A worked example: redesigning a minibinder against the DUF6877 domain-containing protein

The target is the DUF6877 domain-containing protein from Bacillales, and the binder is a 91-residue minibinder.

Target sequence: MTKQQVDQAISELISEYVFPFEALVDVHTRLLGCTGVHYAAQQLRYLQNLVNAGMAKKRGETIES

Starting binder sequence: GKEEALRELKEALKEWIRKSGPTIKANKEILKQMLEQASEEMVYRYLEKLLKSGVLPPEIAEAIRELLKERVYPGSAREIIKAFLKAIEEQ

This is the structural model for those sequences.
């Protein structure tokens, strides 16, 4: 994936799901210090893992926490 | 004063963002969601963590520290995030 593709994919996840605040802070901070696509792709996987684990709420849906 | 300090921060952020790599869309969405769900205390904790991380250019970190001093005004932390968002939007 290119950096632009990773940027778009992360943006889409954040627009579709509500993530825990600390996860947002961690990803935001990591992305600000990031210069390479590899590390950015790791952040995408991290967020996908949170969704798969039921730790993010899809917008417009109720998720039991 | 306060308004000038925020304007200076926004302009410094614009310069930094223009020089930075291409994660602008992701950070925009993250900051938006942070504003949606965060209490004032949570925003302060975020800014403290961001300052300690060392990712910010020194002049931006210093501007944020100045705005977080109590003499600026209550709610400064949220205004800093909004300045960040405005700087991204003005790209």
């Amino acid at each position: 994936m290119t950096k632009q593709q990773v940027d778009q994919a992360i943006s889409e996840l954040i627009s579709e799901y509500v993530f825990p605040f600390e996860a947002l802070v961690d990803v935001h901070t990591r992305l600000l210090g990031c210069t390479g696509v590899h590390y950015a792709a790791q952040q995408l996987r991290y967020l996908q893992n949170l969704v798969n684990a039921g730790m993010a709420k899809k917008r417009g849906e109720t998720i039991e926490s | 004063g306060k308004e000038e300090a925020l304007r200076e921060l926004k302009e410094a952020l614009k310069e930094w963002i223009r020089k930075s790599g291409p994660t602008i869309k992701a950070n925009k969405e993250i900051l938006k969601q942070m504003l949606e769900q965060a209490s004032e205390e949570m925003v302060y904790r975020y800014l403290e963590k961001l300052l300690k991380s060392g990712v910010l250019p020194p002049e931006i970190a210093e501007a944020i520290r100045e705005l977080l001093k109590e003499r600026v005004y209550p709610g400064s932390a949220r205004e800093i995030i909004k300045a960040f968002l405005k700087a991204i939007e003005e790209q």

The structures, and every effect on binding described here, come from computation rather than from experiment.

The first step made two replacements in the binder's helix 2, A26G and L31T, and the result was a poorer predicted binder than the reference, which at this point was the starting design. A26 had rested against the target's I10, and its backbone had hydrogen-bonded to the target's D7. G26 lost both and only brushed H28, L31 and L32. L31 had sat against the target's H28, where T31 kept just a glancing contact. Neighbouring K25 also let go of D7 and Q8. Glycine has no side chain to fill the space beside I10, which may be part of the reason, but the two replacements cannot be separated. The reference was kept.

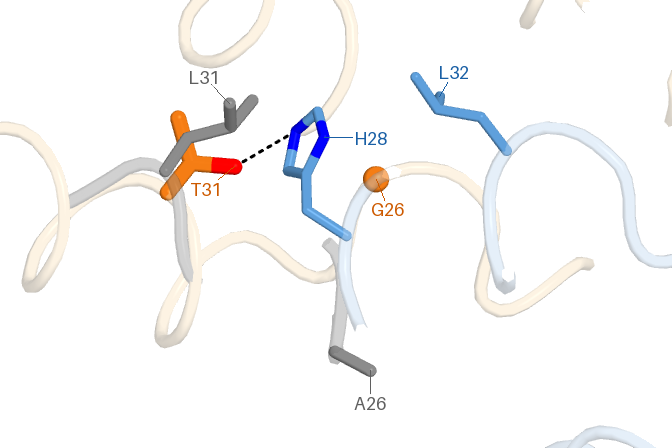
Close-up of A26G and L31T, with the old binder laid onto the new pose; old side chains are gray, new ones orange, and the target's H28 and L32 blue. Each close-up shows one of several predicted models, with close polar atoms joined by dashes; the text goes by what most predictions agree on, which may be fewer bonds.

The next step paired Q33M with E36Q, both in helix 2. Predicted affinity was lower, and the reference did not change. The Q33 side chain had hydrogen-bonded to the target's backbone at I14, Y17 and F19 while lying against I14, V18 and L24; M33 touched only L24. E36 had formed a salt bridge with the target's R59, and Q36 held no lasting contact. The likely cost is polar: methionine cannot replace an amide's hydrogen bonds, and glutamine has no charge to offer an arginine. Q37, next along the helix, also lost its contacts with F19 and F21.

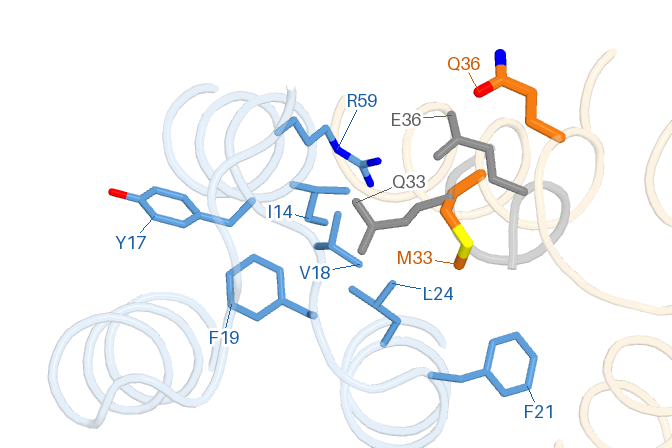
Close-up of Q33M and E36Q beside the target's I14, Y17, V18, F19, F21, L24 and R59.

A26L and Q37E were then tried together, at the two ends of the helix 2 contact surface. Predicted binding was greatly reduced, so the reference stood. L26 gave up the backbone hydrogen bond to the target's D7 and the contact with I10, keeping only a light touch on H28. Q37 had used its side chain to hydrogen-bond to the backbone of F19 and had rested on F21; E37 leaned on V18 instead. Leucine is much bulkier than alanine and may not have fitted beside D7 and I10, though the share owed to Q37E is unknown.

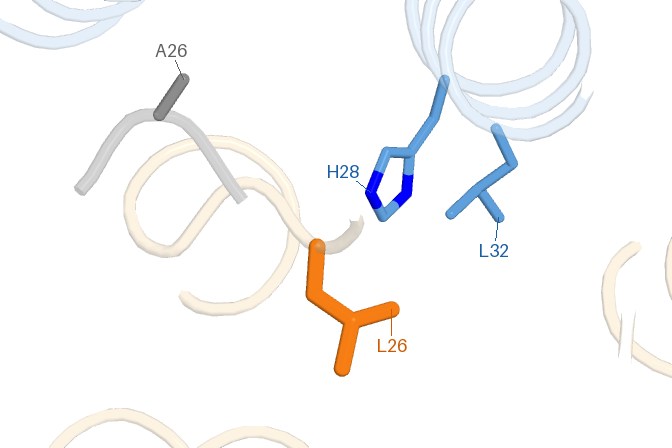
Close-up of A26L, with the old binder laid onto the new pose, beside the target's H28 and L32.

The following step combined L31N in helix 2 with M42L in helix 3. It gave a poorer predicted binder, and the reference was retained. L42 still sat against the target's F21, as M42 had. N31, however, only grazed H28, which L31 had covered. N27 lost its hydrogen bond to H28, and K49 lost its contact with V25, while L50 gained contacts with T29 and L32. Swapping a greasy side chain for a polar one at position 31 is a plausible cause, but M42L was not tested apart from it.

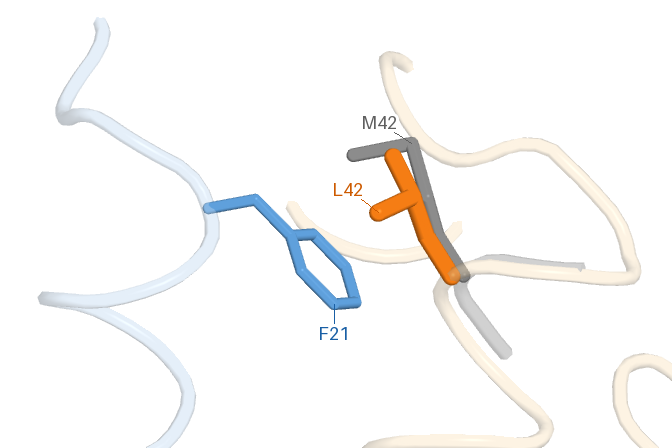
Close-up of M42L beside the target's F21.

K25N and Q33L, again both in helix 2, came next. Predicted affinity was lower than the reference's, and neither was carried forward. N25 kept the backbone hydrogen bond to the target's D7 but lost the side-chain contacts with D7 and Q8. L33 lost all three hydrogen bonds to the target's backbone and made only fleeting contact with I14, L24 and R59. Leucine's side chain cannot hydrogen-bond, which probably mattered here. E29 also came away from S11 and I14, although K49 gained a salt bridge with the target's E22.

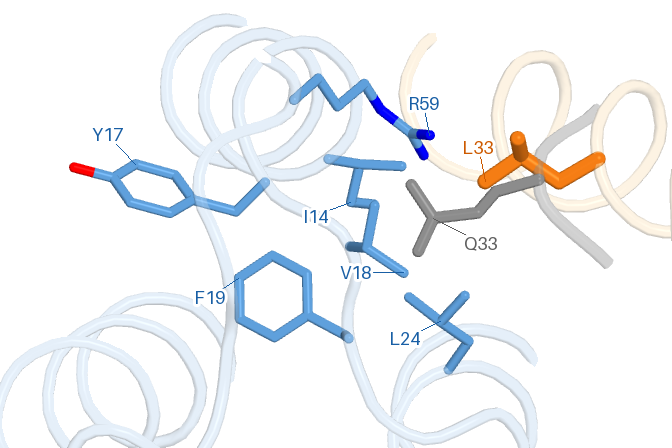
Close-up of Q33L beside the target's I14, Y17, V18, F19, L24 and R59.

One step joined Q37F, late in helix 2, to L50Q in helix 3. The pair was a poorer predicted binder, leaving the reference as it was. F37 moved onto the target's V18, giving up the contact with F21 and the hydrogen bond to the backbone of F19. Q50, by contrast, gained a hydrogen bond to T29 and sat against it, where L50 had made only light contact with T29 and L32. The lost hold on F21 may have outweighed that gain, but the pair does not show which replacement was responsible.

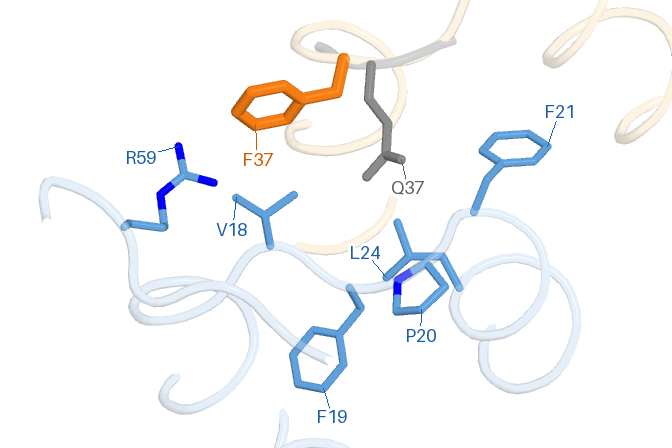
Close-up of Q37F beside the target's V18, F19, P20, F21, L24 and R59.

S20H, in the loop before helix 2, was then tried with E29A, within that helix. Predicted binding was essentially unchanged, and the reference stayed in place. Neither S20 nor H20 held a lasting contact with the target. A29 still rested against the target's S11 and I14, just as E29 had. The near-identical contacts fit the flat result, and suggest that the charge of E29 was doing little for binding.

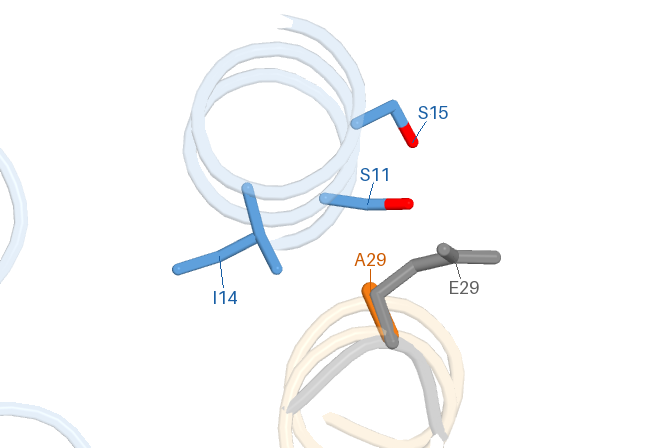
Close-up of E29A beside the target's S11, I14 and S15.

I30T and Q33M changed two helix 2 positions at once, and predicted binding fell by a large margin; the reference was kept. I30 had been surrounded by the target's I14, L24, V27 and H28, and T30 held on to only L24 and H28. M33 touched I14 but made none of the hydrogen bonds of Q33. Further off, Q37 lost F21 and F84 lost H28. Threonine is smaller and more polar than isoleucine, so it probably suits this mostly greasy pocket less well, with the loss at position 33 adding an unknown share.

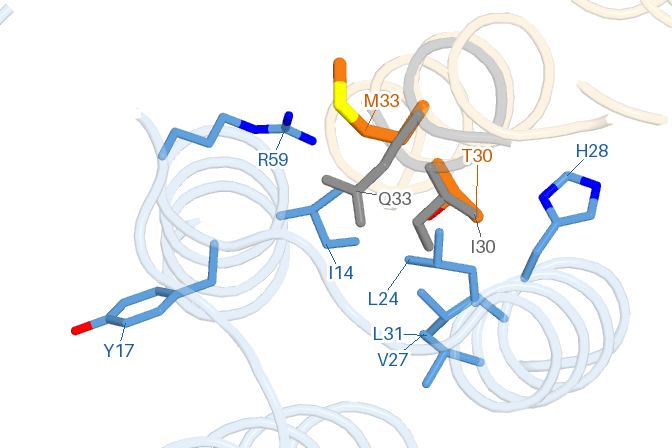
Close-up of I30T and Q33M beside the target's I14, Y17, L24, V27, H28, L31 and R59.

I30Q and M34K put polar side chains at two more helix 2 positions. This was a far poorer predicted binder, and the reference remained. I30 had touched I14, L24, V27 and H28 of the target, and M34 had rested on F21 and L24. The model did not settle on a reliable placement for the variant, so its new contacts cannot be read. Burying a polar and a charged group against greasy target residues is the simplest explanation, though an unproven one.

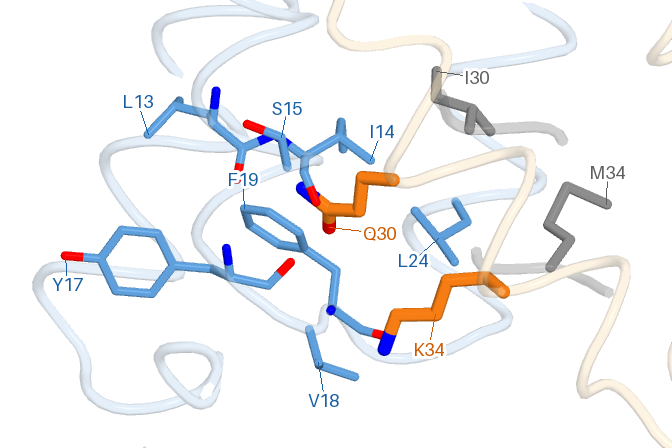
Close-up of I30Q and M34K, with the variant laid onto the earlier design's pose, beside the target's L13, I14, S15, Y17, V18, F19 and L24.

P22L, in the loop before helix 2, was combined with K25Q near the start of that helix. The pair was a better predicted binder and became the new reference. P22 had touched the target's K3, whereas L22 sat against L32, a match of two greasy side chains that may have helped. T23 now contacted K3, and the backbone of G21 hydrogen-bonded to it. Q25 kept the backbone hydrogen bond and the contact with D7, losing only the hydrogen bond to Q8. The credit cannot be divided between the two.

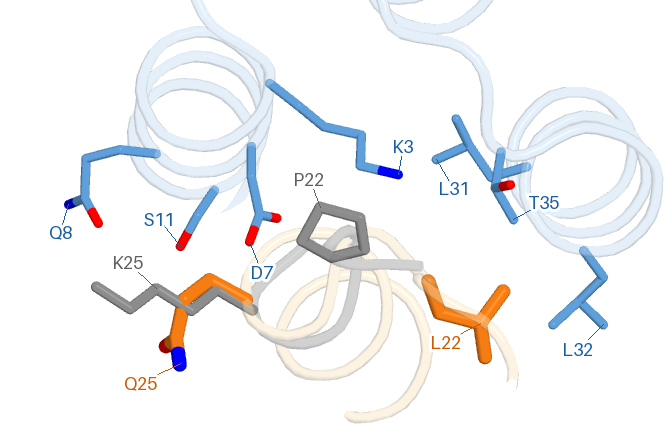
Close-up of P22L and K25Q beside the target's K3, D7, Q8, S11, L31, L32 and T35.

Two helix 3 replacements, M42E and L50N, were made on this new reference. Predicted affinity was lower, and they were not kept. E42 still lay against the target's F21. L50 had rested on T29 and L32, and N50 made only passing contact there and with H28. Q37 also lost its hydrogen bond to the backbone of F21. Asparagine is shorter and more polar than leucine, a weaker partner for L32, but M42E may have contributed as well.

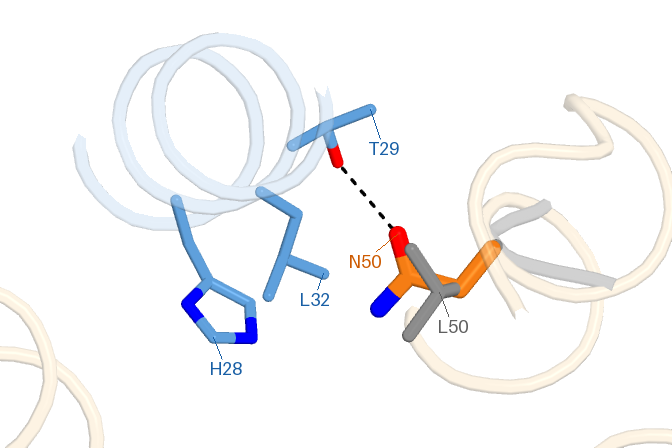
Close-up of L50N beside the target's H28, T29 and L32.

E29A returned in the next step, this time with V43I in helix 3. Predicted binding was improved, and both replacements were carried into the reference. A29 again kept the contacts of E29 with the target's S11 and I14, and I43 touched F21 as lightly as V43 had. M34 lost a contact with H28. Nothing in these contacts accounts for the gain, and it cannot be assigned to either replacement.

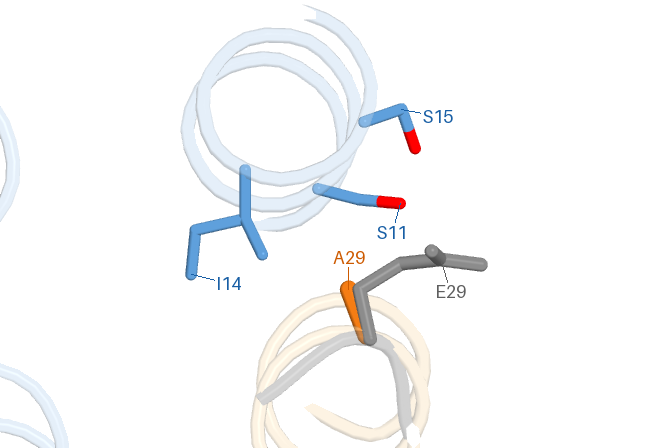
Close-up of E29A beside the target's S11, I14 and S15.

T23S, in the loop, and I24V, at the start of helix 2, each trimmed a side chain slightly. The outcome was a poorer predicted binder, and the reference held. S23 stayed on the target's D7 but lost K3, which T23 had also touched. V24 preserved the backbone hydrogen bond to D7, and I30 gained V27. The smaller serine may simply reach less of the target, although I24V was changed at the same time.

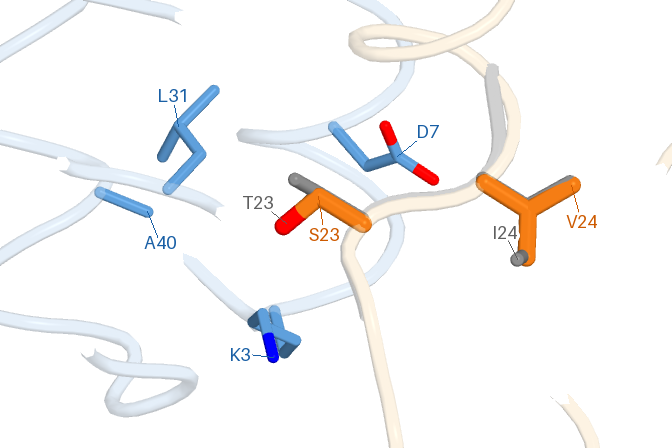
Close-up of T23S and I24V beside the target's K3, D7, L31 and A40.

S20H and G21K altered neighbouring loop positions. Predicted affinity was lower than the reference's, which was kept. H20, like S20, found no lasting partner. G21 had made a backbone hydrogen bond to the target's K3, and K21 made no lasting contact at all. Losing that bond is the clearest change and may explain the result, but S20H cannot be ruled out.

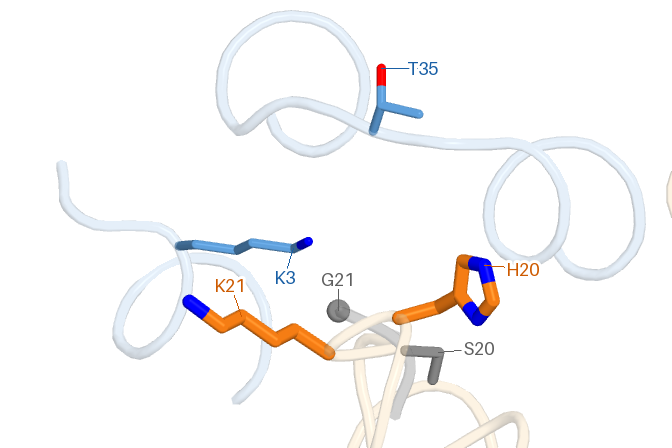
Close-up of S20H and G21K beside the target's K3 and T35.

G21K was then paired with Q37I, at the far end of helix 2. Predicted binding was about the same as before, so the reference was left alone. This time K21 retained the backbone hydrogen bond to the target's K3. I37 lost the side-chain hydrogen bonds that Q37 had made to the backbone of F19 and F21, yet it still rested on F21. Greasy contact with that aromatic ring may have made up for the lost hydrogen bonds.

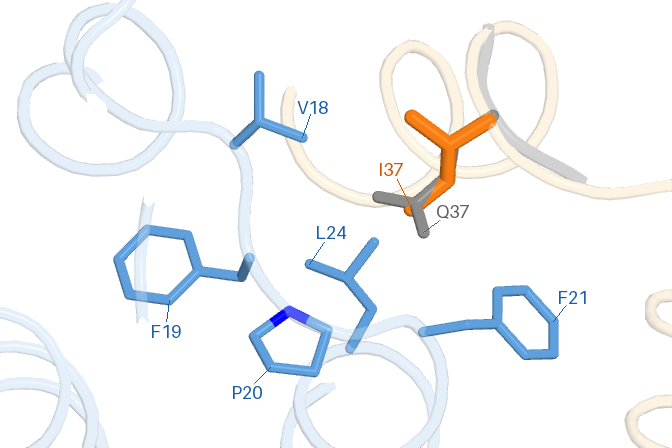
Close-up of Q37I beside the target's V18, F19, P20, F21 and L24.

Q33N in helix 2 and M42A in helix 3 both shortened a side chain. They gave a poorer predicted binder, and the reference stood. N33 kept only L24, losing the contacts with the target's I14 and V18 and the three hydrogen bonds to its backbone. A42 still touched F21, but Q37 lost F21 and M34 lost L24. Asparagine carries the same amide as glutamine on a shorter chain, so reach may be the problem, with M42A a possible contributor.

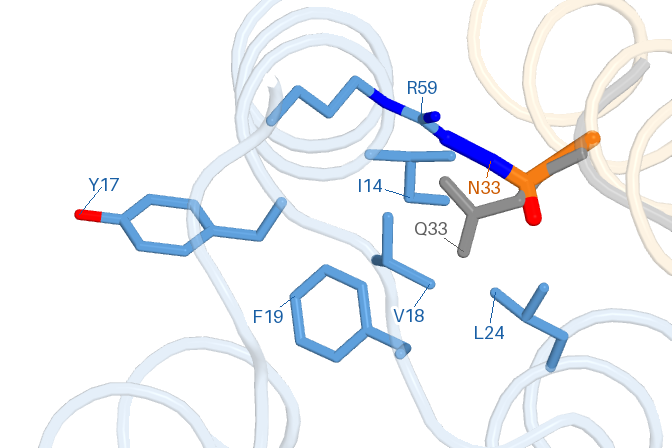
Close-up of Q33N beside the target's I14, Y17, V18, F19, L24 and R59.

N27H and Q33N, both in helix 2, made up another pair. Predicted binding was reduced, and the reference was unchanged. H27 kept the hydrogen bond to the target's H28 and added contacts with H28, L31 and L32. N33 touched I14 and L24 and hydrogen-bonded to R59, but again made none of the backbone hydrogen bonds of Q33. Those missing bonds may have cost more than the new contacts returned, though N27H was not isolated.

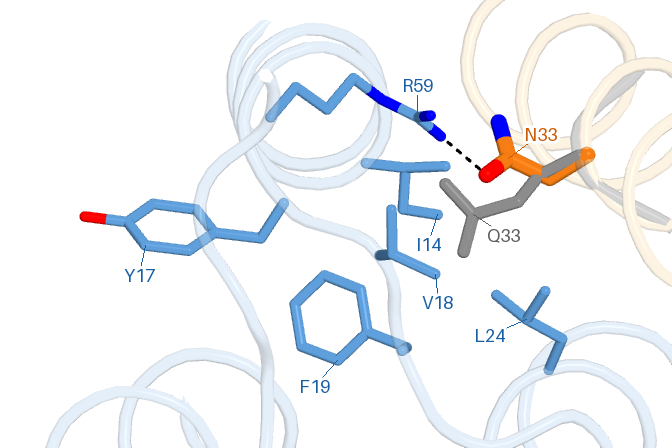
Close-up of Q33N beside the target's I14, Y17, V18, F19, L24 and R59.

The best design overall was therefore the reference carrying P22L, K25Q, E29A and V43I, a far better predicted binder than the starting design.

Final binder sequence: GKEEALRELKEALKEWIRKSGLTIQANKAILKQMLEQASEEMIYRYLEKLLKSGVLPPEIAEAIRELLKERVYPGSAREIIKAFLKAIEEQ

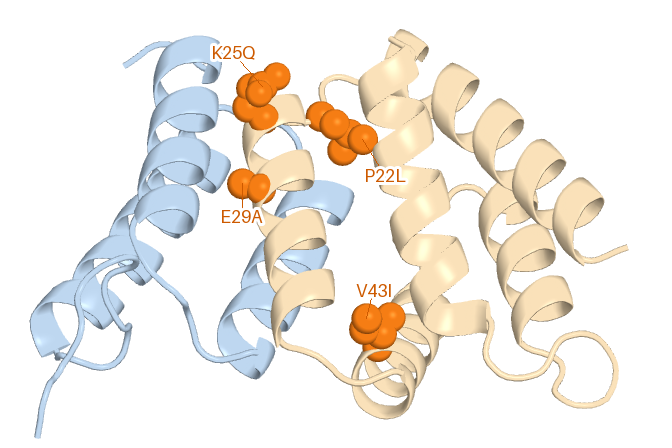
The whole final complex, with the target in pale blue, the binder in pale orange, and the side chains that differ from the start shown as orange spheres.

What the predictions favor for this target is a binder helix that combines greasy contacts with a few well-placed polar ones. Position 33 is the most consistent case: methionine, leucine and asparagine all came with lower predicted affinity, always alongside another replacement, so the advice is to keep glutamine, which reaches the target's backbone at I14, Y17 and F19. Position 30 favors a greasy side chain such as isoleucine against I14, L24 and H28, and polar replacements there came with the largest losses. Leucine at 31 and methionine at 34 also look worth keeping, as does leucine at 50 beside T29 and L32. Position 26 favors a small alanine, since both glycine and leucine accompanied losses. At 37, contact with the target's F21 seems to matter more than hydrogen bonding: isoleucine kept that contact and was tolerated, while phenylalanine and glutamate lost it in poorer designs. Methionine at 42 is a cautious choice, because its replacements still touched F21 and were never tested alone. E36 offers R59 an opposite charge, and E36Q appeared only in a poorer pair. Near the start of helix 2, leucine at 22 and glutamine at 25 are favored as a pair, with the backbone hydrogen bonds to K3 and D7 left intact. Alanine at 29 was at least tolerated. Above all, avoid placing polar or charged groups against the target's greasy patch, and avoid giving up the hydrogen bonds of Q33.